User: An arginine near the target's C-terminus lies against the CDR2 loop of a nanobody. The target is an elongation factor EF-Tu/EF1A C-terminal domain-containing protein from Xanthomonadaceae. How does the nanobody engage it?

Target sequence: MNPDVAIEVRFKTPDEGGRTKSIKAQTYSCPMLIDEEGYDCRLLLKGDEILLGERYVIDVKFMNADLVLPKLFVDKAISLWEGKIIATGRILRIYS

Starting nanobody: QVQLQESGGGLVQAGGSLRLSCAVSGSTLGIFRVGWYRQAPGKQREFVASIFSSGSTYYRDSVKGRFTISRDNAKNTVYLQMNSLKPEDTAVYYCNALAVKGVGVIKAYEYWGQGTQVTVSS

Predicted starting complex, target first:
């Protein structure tokens, strides 16, 4: 699977109103909030564990990349959403 | 553990050039990305340019074609060559590094320098 972007992102802790459990999966699907609008994406985790409160570089694939990529630029602020904002970060790299 | 030291700022006339340096030391982690950011008084800090360990580079649109980011691995130093400077480029310039650890999901550690002032007079 070829990623569309890499993000630098931190998942909020439970005290910050984030998730209560870490994430361990091959992929994790959620909307990414870009300018407060949600776009379905898939985080490519490769079976590794994402700990809450830690900062990560993660490759991301969008379900509809043609719609999303024109809205993005390096360092643009983004969030991840699960009925509430669970992570915040920025676009680090856009793959050609 | 990673330390960043900027140099090369100063006062320059519009149309002139400056080269900023960011010396990276103390790294026991792989340096994934080095970037330059700037902040003018009363404004938010903004991205200027970045270079990845792969050699890939990215630029803010307003500086593309005038600024060049490069790396000298032998000196562990990243440079920002700033040409055709404009008064709008006046800001404190900060070096930023992302160091990484791990395989697969990559933990990232962010480091900032203290900043160097660039002033472009008209």
């Amino acid at each position: 699977m070829n990623p569309d972007v890499a993000i630098e992102v931190r998942f909020k802790t439970p005290d910050e109103g984030g998730r209560t459990k870490s994430i361990k999966a091959q992929t994790y699907s959620c909307p990414m909030l870009i300018d407060e609008e949600g776009y379905d994406c898939r985080l490519l985790l490769k079976g590794d564990e994402i700990l809450l409160g830690e900062r990560y570089v993660i490759d991301v694939k969008f379900m509809n990349a043609d719609l999303v990529l024109p809205k993005l630029f390096v360092d643009k602020a983004i969030s991840l959403w699960e009925g509430k904002i669970i992570a915040t970060g920025r676009i680090l790299r856009i793959y050609s | 553990q990673v330390q960043l030291q900027e140099s090369g700022g100063g006062l320059v006339q519009a149309g002139g050039s400056l080269r900023l340096s960011c010396a990276v030391s103390g790294s026991t982690l792989g340096i994934f990305r080095v970037g330059w950011y700037r902040q003018a008084p009363g404004k938010q800090r903004e991205f200027v340019a970045s270079i990845f360990s792969s050699g890939s580079t990215y630029y803010r649109d307003s500086v593309k074609g005038r600024f060049t980011i490069s790396r000298d691995n032998a000196k562990n130093t990243v440079y920002l060559q700033m040409n055709s400077l404009k008064p709008e480029d006046t800001a404190v310039y900060y070096c930023n590094a992302l160091a990484v650890k791990g395989v697969g999901v990559i933990k990232a550690y962010e480091y900032w320098g203290q900043g160097t002032q660039v002033t472009v007079s008209s």

Model: Numbering each chain sequentially, that arginine is the target's Arg93, met by the binder's Phe52, Ser56 and Tyr58. CDR3 forms backbone hydrogen bonds with the target's Arg55 and Val57, while framework residues reach its Val74, Asp75 and Arg90. All structures and binding effects here are computed and would need confirming by experiment.

User: What happens with Lys107 to Arg and Ala108 to Gln in CDR3?

Model: This mutant is expected to be a much weaker binder, and it cannot be placed reliably on the target. In the parent sequence, Lys107 rests against the target's Glu54 and Tyr56, while Ala108 fits against Arg55 and Tyr56 and hydrogen-bonds to the Arg55 backbone. Glutamine may crowd that spot, but the effects are not separated.

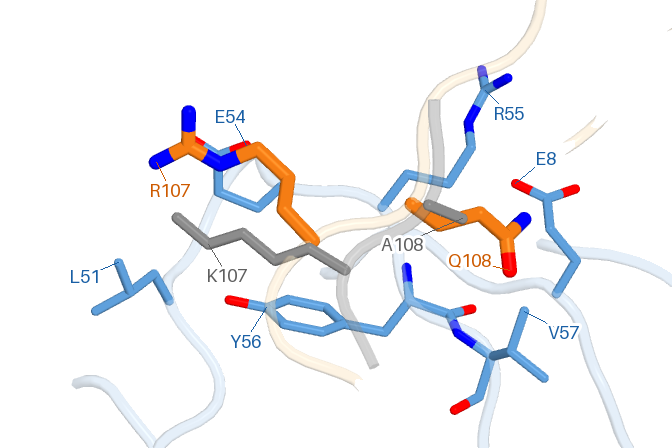
Ala108 to Gln and Lys107 to Arg, laid onto the parent's pose near the target's Glu54, Arg55 and Tyr56, with old side chains gray, new ones orange and target residues blue. Each close-up shows one of several predicted models, with close polar atoms joined by dashes; the text follows the consensus of the predictions, so the two can differ.

User: And Ser54 to Asp in CDR2?

Model: The modelled interface improves. Serine only grazes the target's Arg93, whereas aspartate forms a salt bridge with it. That charge pairing probably outweighs the binder's Glu110 losing its packing against the target's Arg55. Asp54 joins the parent sequence.

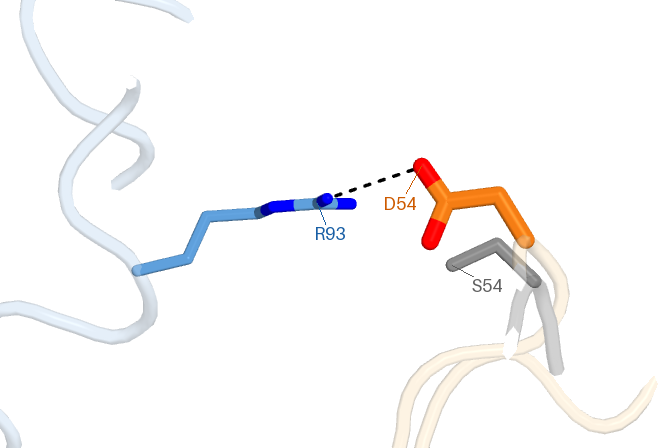
Ser54 to Asp beside the target's Arg93.

User: What about Tyr58 to Arg with Ala108 to Val?

Model: The pair falls far behind in the prediction, with no dependable binding arrangement. Tyr58 normally lies against the target's Val74, Arg93 and Ile94 and hydrogen-bonds to the Ile94 backbone. Arginine would put positive charge near Arg93, and valine adds bulk at the CDR3 backbone pairing. Either could be responsible.

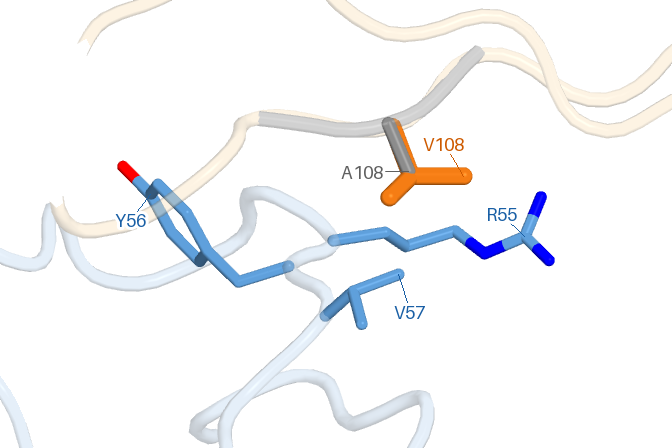
Ala108 to Val near the target's Arg55, Tyr56 and Val57.

User: Suppose Asp54 goes to Lys and Tyr58 to Phe?

Model: Together they are predicted to weaken binding greatly, and the pose becomes uncertain. Lysine replaces the salt bridge to the target's Arg93 with a likely repulsion, while phenylalanine keeps the ring but lacks the hydroxyl. The charge reversal is a plausible cause, though it is not isolated.

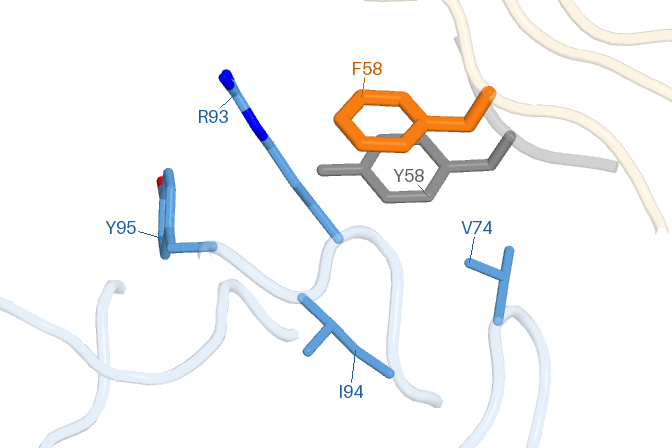
Tyr58 to Phe near the target's Val74, Arg93 and Ile94.

User: How does Tyr58 to Ile fare alone?

Model: It underperforms badly in silico, again without a trustworthy pose. A short, branched side chain presumably cannot cover the target's Val74, Arg93 and Ile94 as a flat ring does.

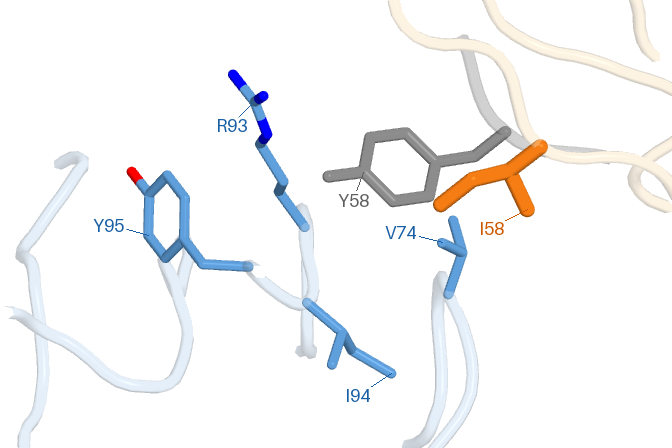
Tyr58 to Ile near the target's Val74, Arg93 and Ile94.

User: What do Ser56 to Ile and Ile106 to Lys do?

Model: This mutant comes out far ahead in the prediction. In CDR2, Ile56 trades serine's hydrogen bond to the target's Arg93 for packing against it, which may suit arginine's long hydrocarbon stem. In CDR3, Lys106 keeps the backbone hydrogen bond to the target's Val57. The binder's Val100 also gains contact with Val57, and its Glu110 settles back against Arg55. Neither mutation can take sole credit, and both are carried forward.

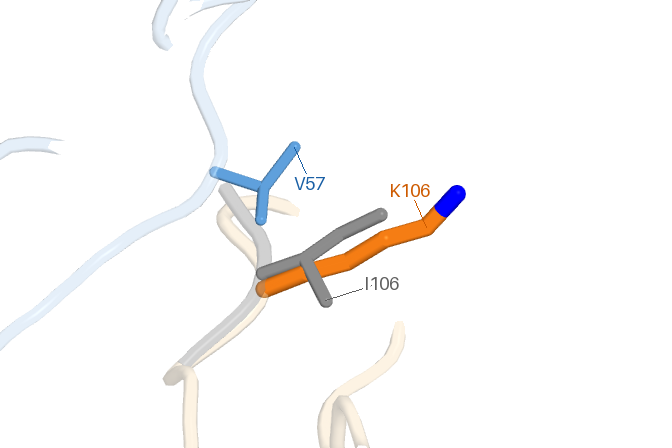
Ile106 to Lys beside the target's Val57.

User: And leucine at two sites, Asp54 to Leu and Gly104 to Leu?

Model: The modelled interface deteriorates. Leu54 gives up the salt bridge to the target's Arg93 and finds no lasting contact. Leu104 reaches the target's Lys46 and Asp48, but glycine's backbone hydrogen bond to Asp48 is gone. The new packing apparently does not repay those polar losses.

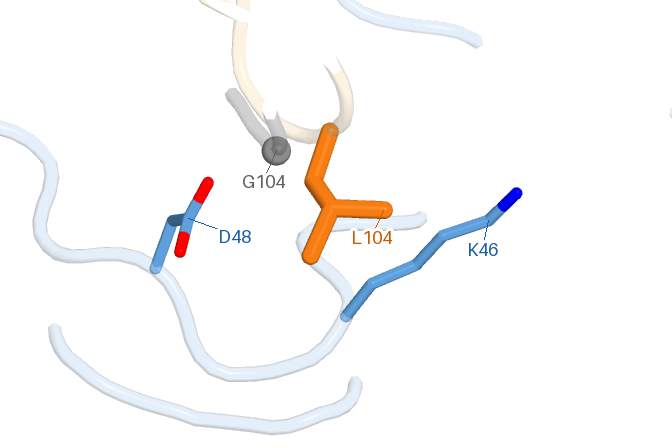
Gly104 to Leu near the target's Lys46 and Asp48.

User: What about Asn96 to His with Leu98 to Val, in CDR3?

Model: A much weaker binder is expected. Asn96 only skims the target's Arg90, and histidine holds no steady contact. Leu98 sits against the target's Leu92, whereas the shorter valine merely brushes it, Glu8 and Val57. The binder's Phe32 gains contact with Leu92, but its Glu110 comes near the like-charged Glu8. Lost hydrophobic contact and repulsion may both contribute.

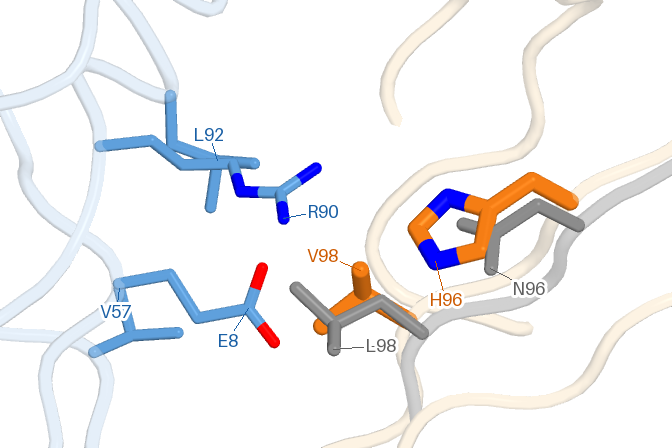
Leu98 to Val and Asn96 to His near the target's Glu8, Val57, Arg90 and Leu92.

User: What does Lys107 to Arg do by itself?

Model: Predicted binding is about the same, so the parent sequence keeps lysine. Both long, positive side chains lie against the target's Glu54 and Tyr56. This points to Gln108 as the likelier problem in the earlier pair, although the parent has since changed.

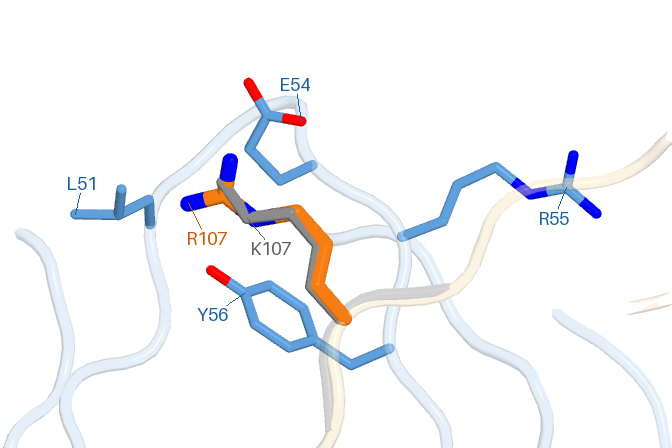
Lys107 to Arg near the target's Glu54, Arg55 and Tyr56.

User: How about Phe32 to Leu in CDR1 and Val103 to Thr in CDR3?

Model: The mutant outperforms the parent sequence in silico and replaces it. Leu32 touches the target's Val57 as phenylalanine does, and neither residue at 103 has a persistent target contact. The contacts do not explain this gain.

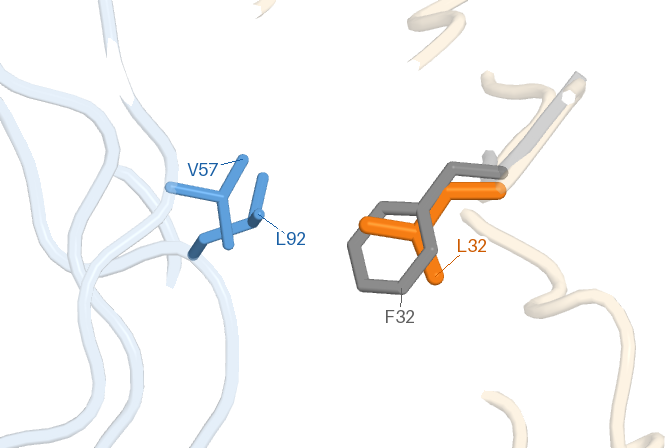
Phe32 to Leu near the target's Val57 and Leu92.

User: And Phe52 to Trp with Tyr58 to Phe?

Model: The prediction is essentially level, and neither mutation is kept. Trp52 covers the target's Leu92 and Arg93 as phenylalanine does. Phe58 loses tyrosine's hydrogen bonds to Arg93 and Ile94 but lies against both and Val74, while the binder's Arg33 slips off Leu92. The ring at 58 therefore seems to matter more than its hydroxyl, unless tryptophan is compensating.

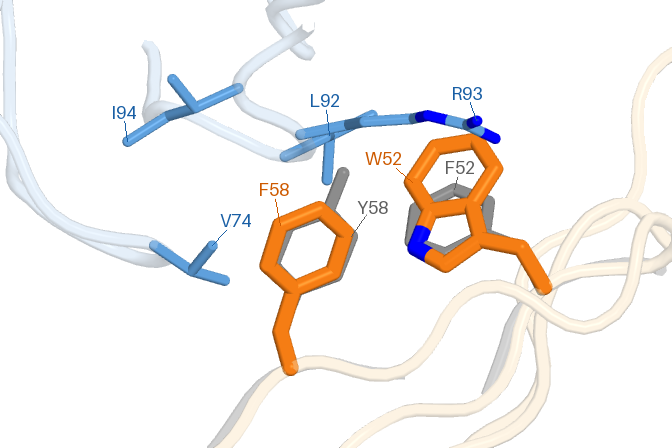
Tyr58 to Phe and Phe52 to Trp near the target's Val74, Leu92, Arg93 and Ile94.

User: What follows from Leu98 to Gln and Ala108 to Val?

Model: They are predicted to weaken binding. Gln98 hydrogen-bonds to the target's Glu8 but gives up leucine's packing against Glu8 and Leu92. Val108 keeps the backbone bond to Arg55 and adds contact with Val57, yet the binder's framework Tyr37 loses its hold on the target's Asp75. The local gains may come at the cost of the wider fit.

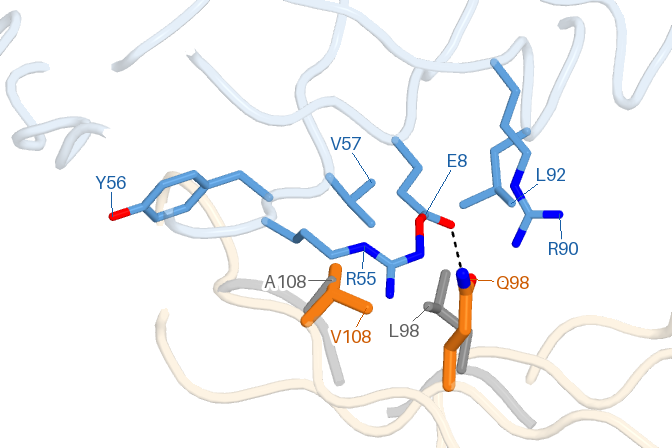
Ala108 to Val and Leu98 to Gln near the target's Glu8, Arg55, Val57 and Leu92.

User: What about Tyr58 to Leu?

Model: It comes out behind in the prediction. Leucine only grazes the target's Val74 and Leu92, losing the contacts with Arg93 and Ile94, and the binder's Phe47 parts from Asp75. As with isoleucine, hydrophobicity seems a poor substitute for an aromatic ring.

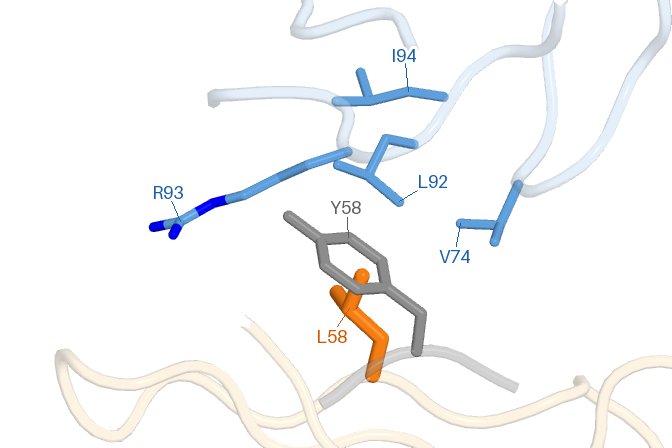
Tyr58 to Leu near the target's Val74, Leu92, Arg93 and Ile94.

User: And Val100 to Pro in CDR3?

Model: The modelled interface deteriorates sharply. Proline still touches the target's Val57, though the binder's Leu32 no longer does. That seems too little to explain the drop. Proline restricts the backbone and lacks an amide hydrogen, so it may disturb the loop's shape.

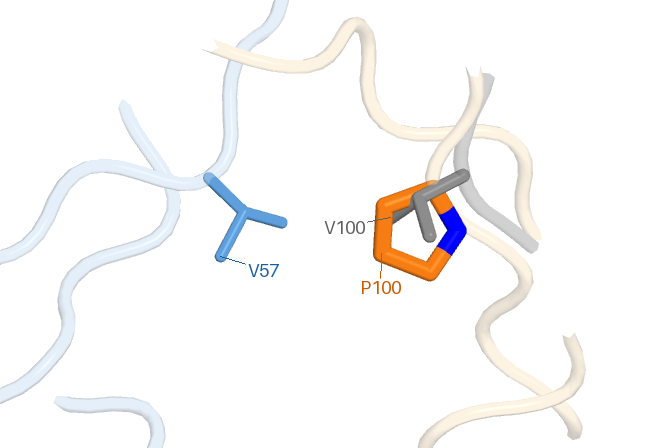
Val100 to Pro beside the target's Val57.

User: What happens with Gly104 to Tyr?

Model: This mutant is expected to be a stronger binder and becomes the parent sequence. Tyrosine lies against the target's Lys46 and Asp48 and, unlike the earlier leucine, keeps the backbone hydrogen bond to Asp48. The binder's Thr103 now hydrogen-bonds to Asp48 too, although its Lys107 loses packing against the target's Glu54. Covering more of this target loop while preserving the backbone bond probably accounts for the gain.

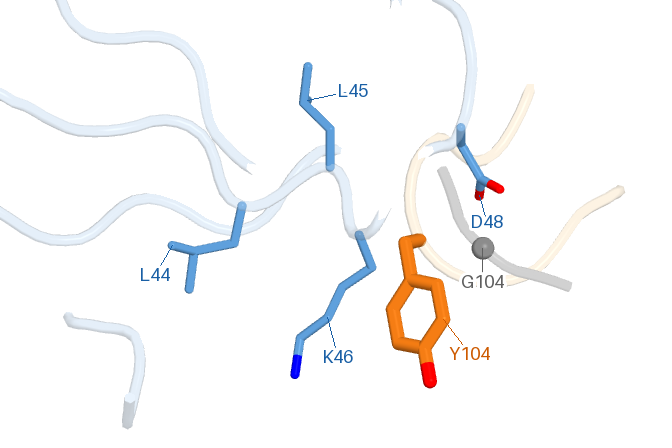
Gly104 to Tyr near the target's Leu45, Lys46 and Asp48.

User: And Ala108 to Lys?

Model: It underperforms by a wide margin in silico. Lysine keeps alanine's contacts with the target's Arg55 and Tyr56 and adds a salt bridge to Glu8, while the binder's Val100 and Val105 gain contact with Val57 and Glu49, respectively. However, its Leu32 leaves Val57 and its Tyr37 leaves Asp75. The Tyr37 loss also appears in the Gln98 and Val108 mutant, suggesting that bulk at 108 shifts the nanobody's seating.

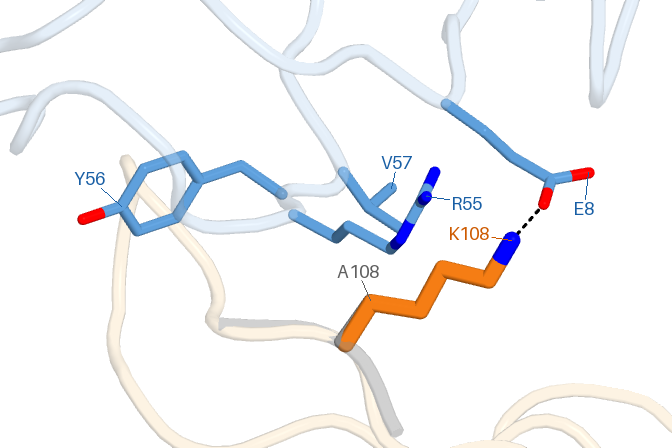
Ala108 to Lys near the target's Glu8, Arg55, Tyr56 and Val57.

User: Which design is best overall?

Model: The one combining Phe32 to Leu, Ser54 to Asp, Ser56 to Ile, Val103 to Thr, Gly104 to Tyr and Ile106 to Lys. It is expected to be a much stronger binder than the starting nanobody, and its interface is modelled with confidence.

Final nanobody: QVQLQESGGGLVQAGGSLRLSCAVSGSTLGILRVGWYRQAPGKQREFVASIFSDGITYYRDSVKGRFTISRDNAKNTVYLQMNSLKPEDTAVYYCNALAVKGTYVKKAYEYWGQGTQVTVSS

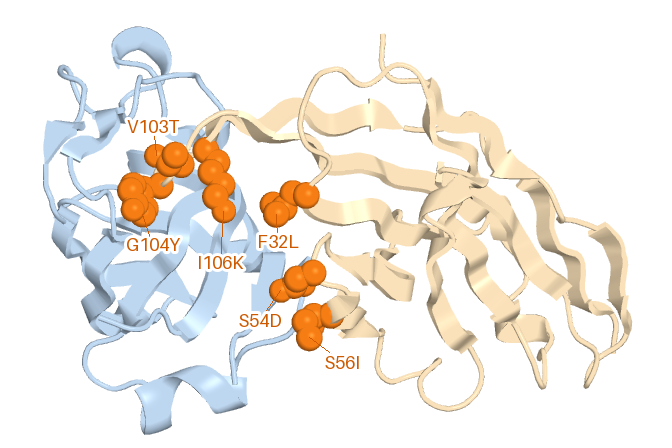
The final complex, with the target pale blue, the binder pale orange and side chains that differ from the start as orange spheres.

User: So what does this target want from a binder?

Model: Around the target's Arg93, the predictions favor a negative charge at binder position 54 and aromatic rings at 52 and 58. Isoleucine at 56 is favored too, though only seen together with Lys106. The target's Leu92 appears to suit leucine at binder position 98, and the framework's Tyr37 and Phe47 hold the patch around the target's Val74 and Asp75.

In CDR3, they favor backbone pairing from 106 and 108 to the target's Val57 and Arg55, with a small alanine at 108. Tyr104 and Thr103 engage the target's Asp48, and Val105 nestles among its Leu45, Ile50 and Tyr56. Lysine or arginine at 107 suits the target's Glu54, and Glu110 pairs with its Arg55 and Arg90.

The predictions argue against giving up the acid at 54, non-aromatic residues at 58, shorter or polar ones at 98, proline at 100 and larger side chains at 108, even one that adds a salt bridge.